Mutations in a minibinder designed against carbon monoxide dehydrogenase subunit G

The target is carbon monoxide dehydrogenase subunit G from Pseudomonadota.

Target sequence: MDSKLSLDKTASVALNYDAVLADLEAIEPLISIFPKLESLNKLGPNTFEWKLKPIGAMGVSHAVHYAATYEVDKANGRLSFKAKEGVGNASLSGAFQFKPNGKQVDIEIEINGQLRDIKVPMLLKAATPGFIKTMFDGLVDRFIEKLGEKYGK

Starting binder sequence: SEAAREAYLSTIRVRDADGVIRTLLEKFQEARARDARTFARVIERIRRELGPAGDALIRALRASGRVFLANYGRD

Modelled complex:
């Protein structure tokens, strides 16, 4: 079963903007705090392969595996990424943009793409798209929490 | 402490694509409640479609321990 994903969020978090920018330039320190990460491997310049621990419930399970090429725009506080085709069971592209706003940082998040080859029992097929959306939305919200933990004052 | 974490989660506001602003605490609590309702609906369907033959599947689903709620915890 394949599931399309689309996420668009804005959060305001008390963060040290300069610390975020420093890790944005290096890429890996920033993205490596994503929840449920099993491994993150550099495949080449600004290109990383992701494997997440299995996520799911009720007999629906997916261990996300994909690769993306990253682009840093430090002047605008933006990290964008584009899915590398032909890798794994997901294709995800998007951007994270960090904008200072007084003592807070506004974080704009856009993610689009799909998860492929999700293992779904027949009886759960109708409920699975809702589970996948909720799980991924929650992982990104948890990432926002982790950003605040790492870069907070 | 649990209270300190919840206080912290209440300070982070998120605007989703629907334009609604919620704290992370609200979002995690709502997600847990929504997952619980969805899980109950799935169990009801298994009982309707399989009757007693579905009991082993229901036990396995409950025992999974990997309900969506676990993904919003610290791990």
């Amino acid at each position: 079963m394949d599931s399309k994903l689309s996420l668009d969020k804005t959060a305001s978090v008390a963060l040290n903007y300069d610390a975020v920018l420093a890790d944005l330039e290096a890429i890996e320190p920033l993205i490596s705090i994503f929840p449920k990460l099993e491994s993150l491997n550099k495949l080449g310049p600004n290109t990383f392969e992701w494997k997440l621990k299995p996520i799911g419930a009720m007999g629906v399970s997916h261990a996300v595996h994909y690769a993306a090429t990253y682009e840093v725009d430090k002047a605008n506080g933006r990290l964008s990424f584009k899915a590398k085709e032909g890798v794994g069971n997901a294709s995800l592209s998007g951007a994270f943009q960090f904008k200072p706003n007084g003592k807070q940082v506004d974080i704009e998040i856009e993610i689009n793409g799909q998860l492929r080859d999700i293992k779904v029992p027949m009886l759960l097929k109708a409920a699975t798209p809702g589970f996948i959306k909720t799980m991924f939305d929650g992982l990104v919200d948890r990432f926002i929490e982790k950003l605040g933990e790492k870069y907070g004052k | 402490s649990e209270a300190a974490r919840e206080a912290y989660l209440s300070t982070i506001r998120v605007r989703d694509a629907d334009g609604v602003i919620r704290t992370l605490l609200e979002k995690f609590q709502e997600a847990r409640a929504r997952d619980a309702r969805t899980f109950a609906r799935v169990i009801e369907r298994i009982r309707r479609e399989l009757g007693p033959a579905g009991d082993a599947l229901i036990r396995a689903l409950r025992a999974s321990g990997r309900v969506f709620l676990a993904n919003y915890g610290r791990d």

All structures and effects on binding come from a computational model, and none has been measured.

The first variant, R62E, reverses a charge in binder helix 3, where R62 has no stable contact with the target. The mutation is expected to help, and this variant becomes the working design. E62 makes no contact either, but binder D35 and F39 now reach target F131, and binder I43 meets target M58, while a backbone hydrogen bond to target S12 and packing on target G138 are lost. Any benefit is probably indirect, perhaps through the seating of the helices.

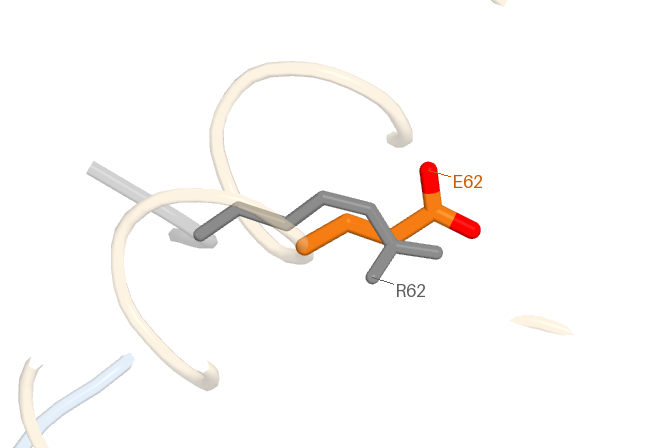
R62E, with no target residue near enough to draw; close-ups show old side chains in gray, new ones in orange and target residues in blue. Only one of the repeated predictions is pictured each time, with dashes for its possible hydrogen bonds; the discussion ignores those that don't recur across predictions.

In F28I+R34K+F68L, the original F28 lies against target G138, D141 and R142, R34 grazes target T134, and F68 rests on target A57, F131 and M135. Together the mutations are expected to hurt badly. The binder shifts, neither I28 nor L68 keeps a steady contact, and K34 still only grazes. The smaller aliphatic side chains may fail to span surfaces that the rings covered, though no mutation is isolated here.

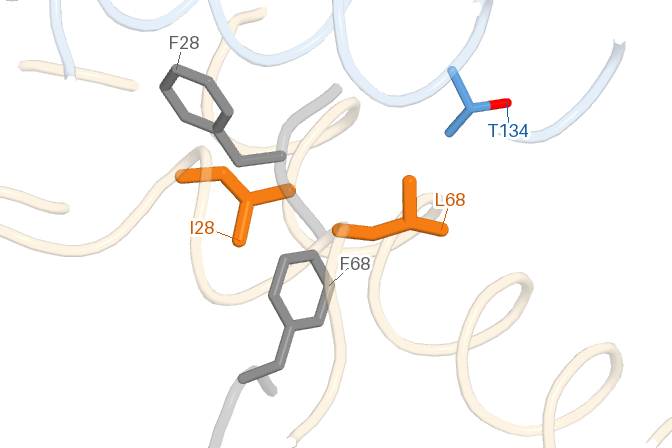
F68L and F28I with target T134, the old binder superimposed on the new pose.

R66A shortens a helix 3 residue that has no lasting target contact. It is expected to hurt and is dropped. A66 also stays clear of the target, yet binder F39 and F68 lose target F131, and binder I43 loses target M58. Local contacts do not explain this effect.

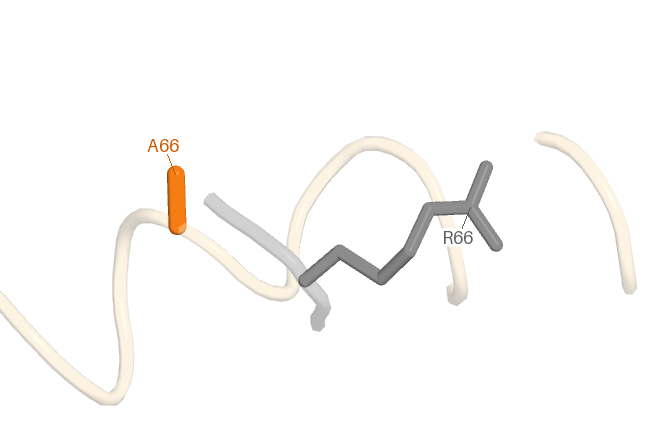
R66A, the old binder superimposed on the new pose, with no target residue near enough to draw.

V20T+S64D+V67E alters V20 in strand 2 and V67 in helix 3, neither in steady contact, and S64, which brushes target A57 and M58. The combination is expected to help and becomes the working design. D64 hydrogen bonds to the backbone of target M58, while T20 and E67 remain off the interface. Binder F39 gains target A57, and binder R13 regains its backbone bond to target S12. A carboxylate suits an exposed loop amide, so D64 is a plausible contributor, but the gain belongs to the set.

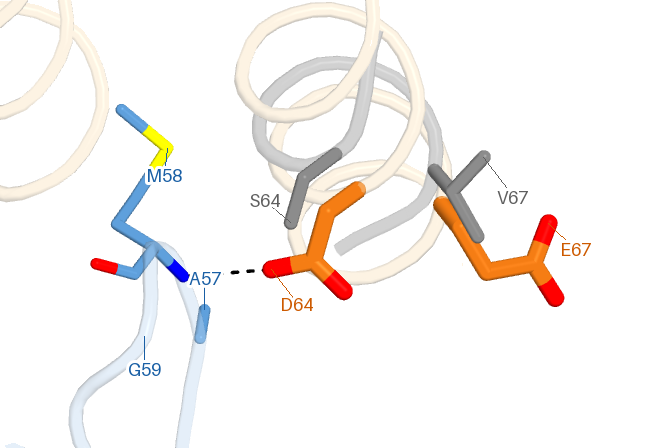
S64D and V67E beside target A57, M58 and G59.

D64Y puts an aromatic ring in place of the aspartate bonded to the target M58 backbone. The model expects this to hurt, so D64 stays. Y64 leans on target A57 but lacks the hydrogen bond, and binder K27 loses its salt bridge to target D137. The position seems better served by a short acceptor than by bulk.

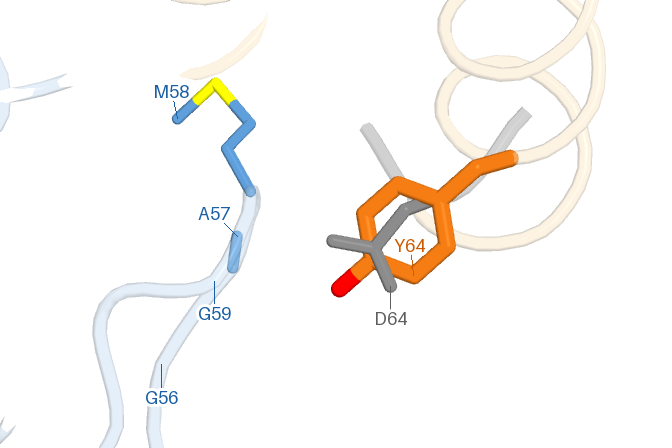
D64Y beside target G56, A57, M58 and G59.

D75E lengthens the binder's last residue, which forms salt bridges with target R142 and K146. Little change in binding is expected, and the working design keeps D75. E75 only skims target P35, K36 and R142, suggesting that these terminal ion pairs, probably mobile and solvated, add little.

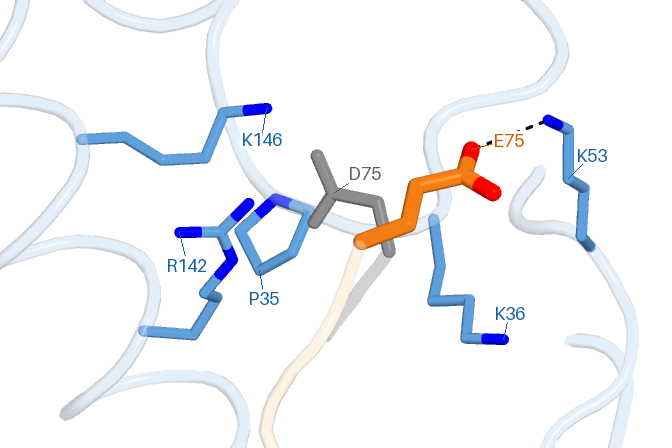
D75E with target P35, K36, K53, R142 and K146.

R5N+R34H+L61V touches all three helices. R5 pairs with target E145 while lying near the like charge of target R142, R34 hydrogen bonds to target T134, and L61 contacts target M58. This variant is expected to hurt binding and is set aside. N5 and H34 retain only glancing contacts, and V61 still meets target M58, although binder I43 no longer does. Either the lost polar bonds or the thinner packing could be responsible.

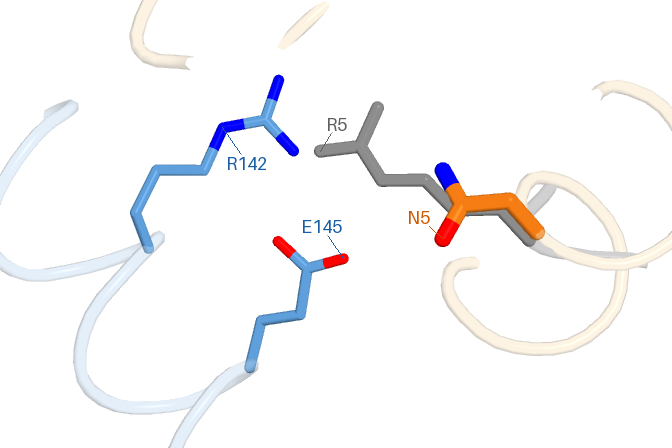
R5N with target R142 and E145.

L9A+L24Y+R74F replaces L9, which rests on target E145, L24, which covers target D141 and E145, and R74, which skims target K36 and R142. Binding is expected to be badly hurt. The model cannot place this binder reliably, so new contacts are unknown. Both leucines face the same target helix, and shrinking one while enlarging the other may spoil the fit.

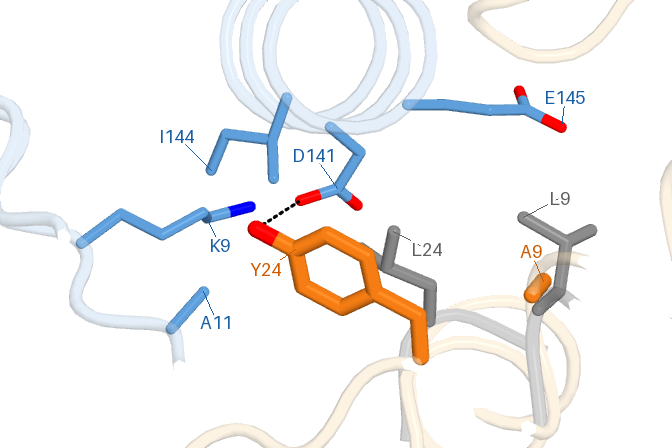
L24Y and L9A with target K9, A11, D141, I144 and E145.

L9V+F39L+R74F again alters L9 and R74, this time with F39, whose ring spans target A57, M58 and F131. These mutations are expected to hurt severely. V9 keeps target E145, F74 just reaches target G138, and L39 holds only target M58. Loss of the bridging ring is a reasonable explanation, but changes at binder positions 9 and 74 are shared with the previous variant and could also matter.

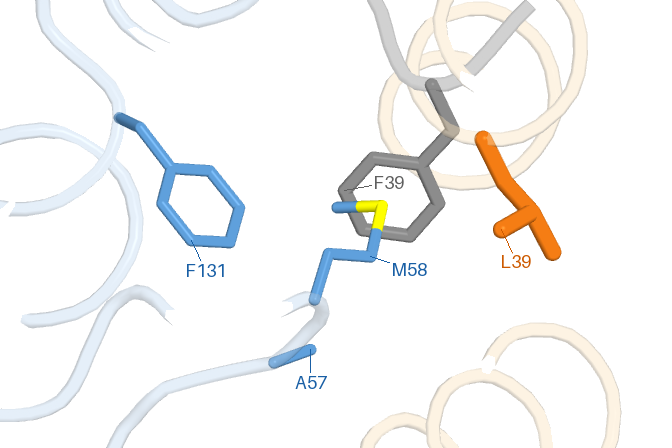
F39L with target A57, M58 and F131.

V14I adds a methyl group in binder strand 1, where V14 sits against target K9. The expected effect is neutral, and V14 is retained. I14 additionally reaches target A11 and I144, so the site appears to have room for a larger branched residue without rewarding it.

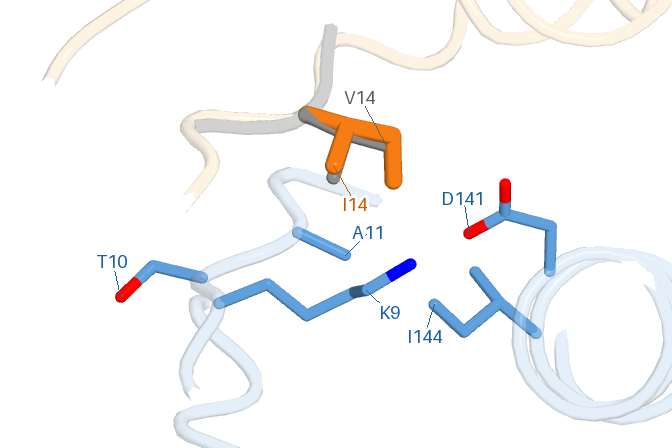
V14I with target K9, T10, A11, D141 and I144.

L61V, now alone, shortens the leucine that contacts target M58. It is expected to hurt. V61 still touches the methionine, but binder I43 loses it, and the backbone bond to target S12 disappears. Valine's shorter reach and poorer helix propensity may loosen this cluster, and could account for at least part of the R5N+R34H+L61V result.

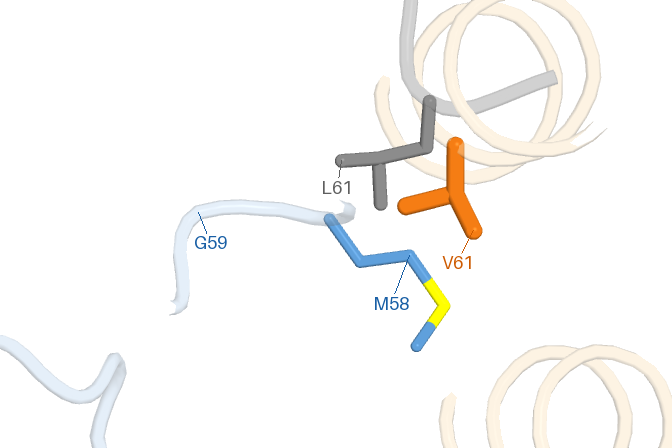
L61V with target M58 and G59.

I12Y+F28Y+F39G changes the loop residue lying on target V13, the ring on target D141 and R142, and the ring across target A57, M58 and F131. The set is expected to hurt greatly, and no dependable binding mode emerges. Glycine removes a large hydrophobic surface and tends to weaken helices, although either tyrosine might also fit poorly.

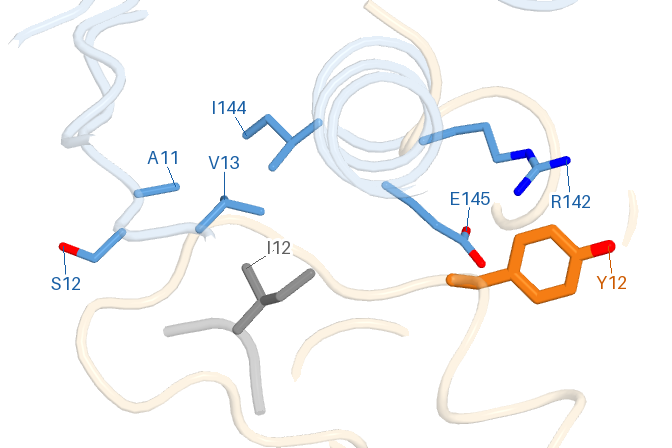
I12Y with target A11, S12, V13, R142, I144 and E145, the variant superimposed on the earlier pose.

R34D reverses the charge of the helix 2 residue hydrogen bonded to target T134. This is expected neither to help nor to hurt, and it is not carried forward. D34 makes only slight contact with the threonine. The bond therefore looks dispensable, which hints that the earlier variants containing R34K or R34H suffered mainly from their other mutations.

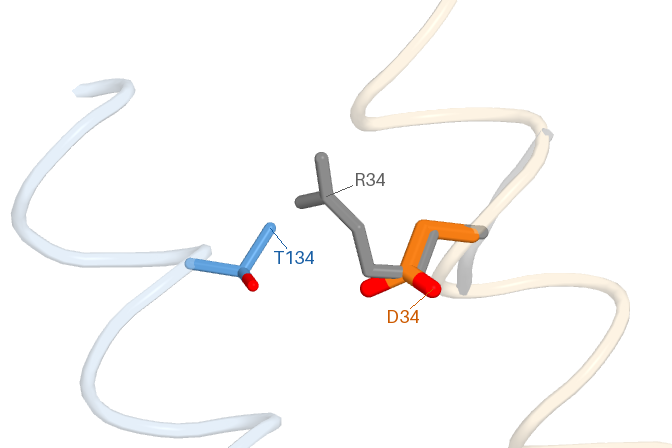
R34D with target T134.

Y8N removes a helix 1 ring that lies over target G148. Predicted binding is about the same, and the working design is unchanged. N8 merely brushes target E145, so the tyrosine's contact is probably peripheral.

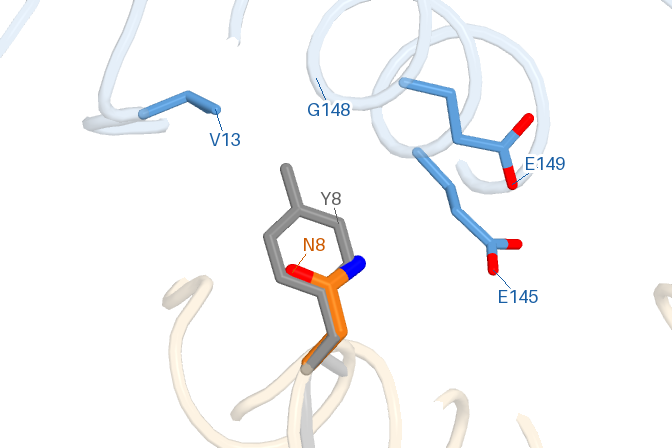
Y8N with target V13, E145, G148 and E149.

V14A trims the strand 1 valine that rests on target K9. This single mutation is expected to hurt greatly, and the model finds no trustworthy placement. Since isoleucine is tolerated, the position seems to need branched hydrophobic bulk, which could both favor a strand and seat it against the target.

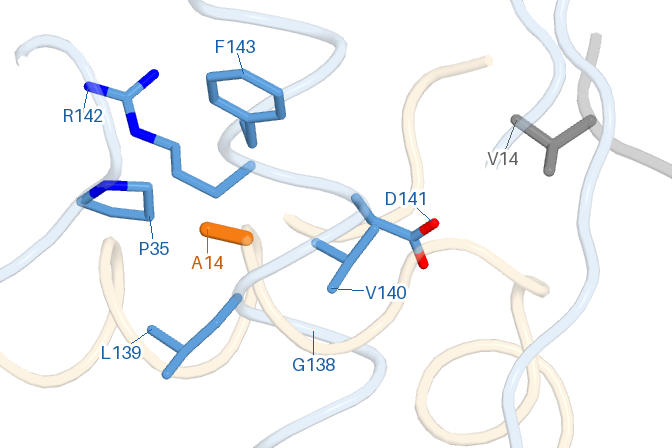
V14A with target P35 and G138 through F143, the variant superimposed on the earlier pose.

I12W+R13M+R15F alters I12, beside target V13, and R13 and R15, whose backbones hydrogen bond to target S12 and T10. The expectation is that it hurts badly, and the binding mode becomes uncertain. Backbone bonds need no particular side chain, so the large rings or lost charges may instead disturb how the strand lies; their separate effects are unresolved.

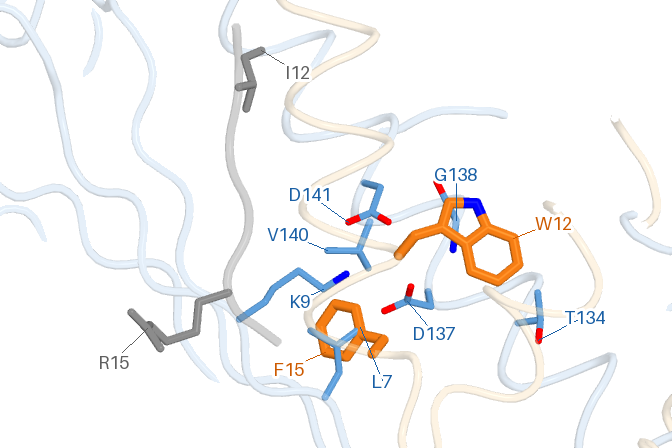
R15F and I12W with target L7, K9, T134, D137, G138, V140 and D141, the variant superimposed on the earlier pose.

The best design overall is V20T+R62E+S64D+V67E. It has a confidently modelled interface and is expected to bind far better than the starting design.

Final binder sequence: SEAAREAYLSTIRVRDADGTIRTLLEKFQEARARDARTFARVIERIRRELGPAGDALIRALEADGREFLANYGRD

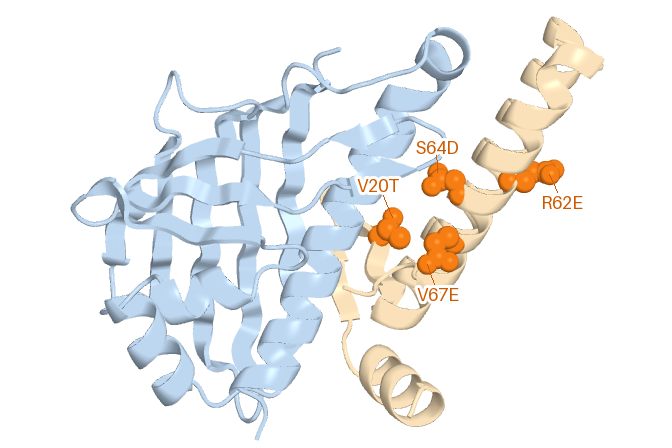
The final complex, with the target in pale blue, the binder in pale orange and side chains that differ from the start as orange spheres.

The predictions favor a binder that pairs its backbone with the target strand from D8 to S12, with valine or isoleucine, rather than alanine, at binder position 14. Around the target's A57, M58 and F131 patch, they favor leucine at binder position 61 and aspartate at 64, which accepts a backbone hydrogen bond where tyrosine cannot match it. They also favor keeping binder F39 and F68 on that patch, binder L9, L24 and F28 along the target helix from D141 to E145, and binder I12 beside target V13, although this evidence comes only from combined mutations.

Binder positions 8, 34 and 75 tolerate the single substitutions tried, whereas E62 and R66 are preferred despite making no steady contact. The changes to avoid, by these predictions, are shrinking the central hydrophobic side chains and loading the paired strand and its preceding loop with large aromatic rings.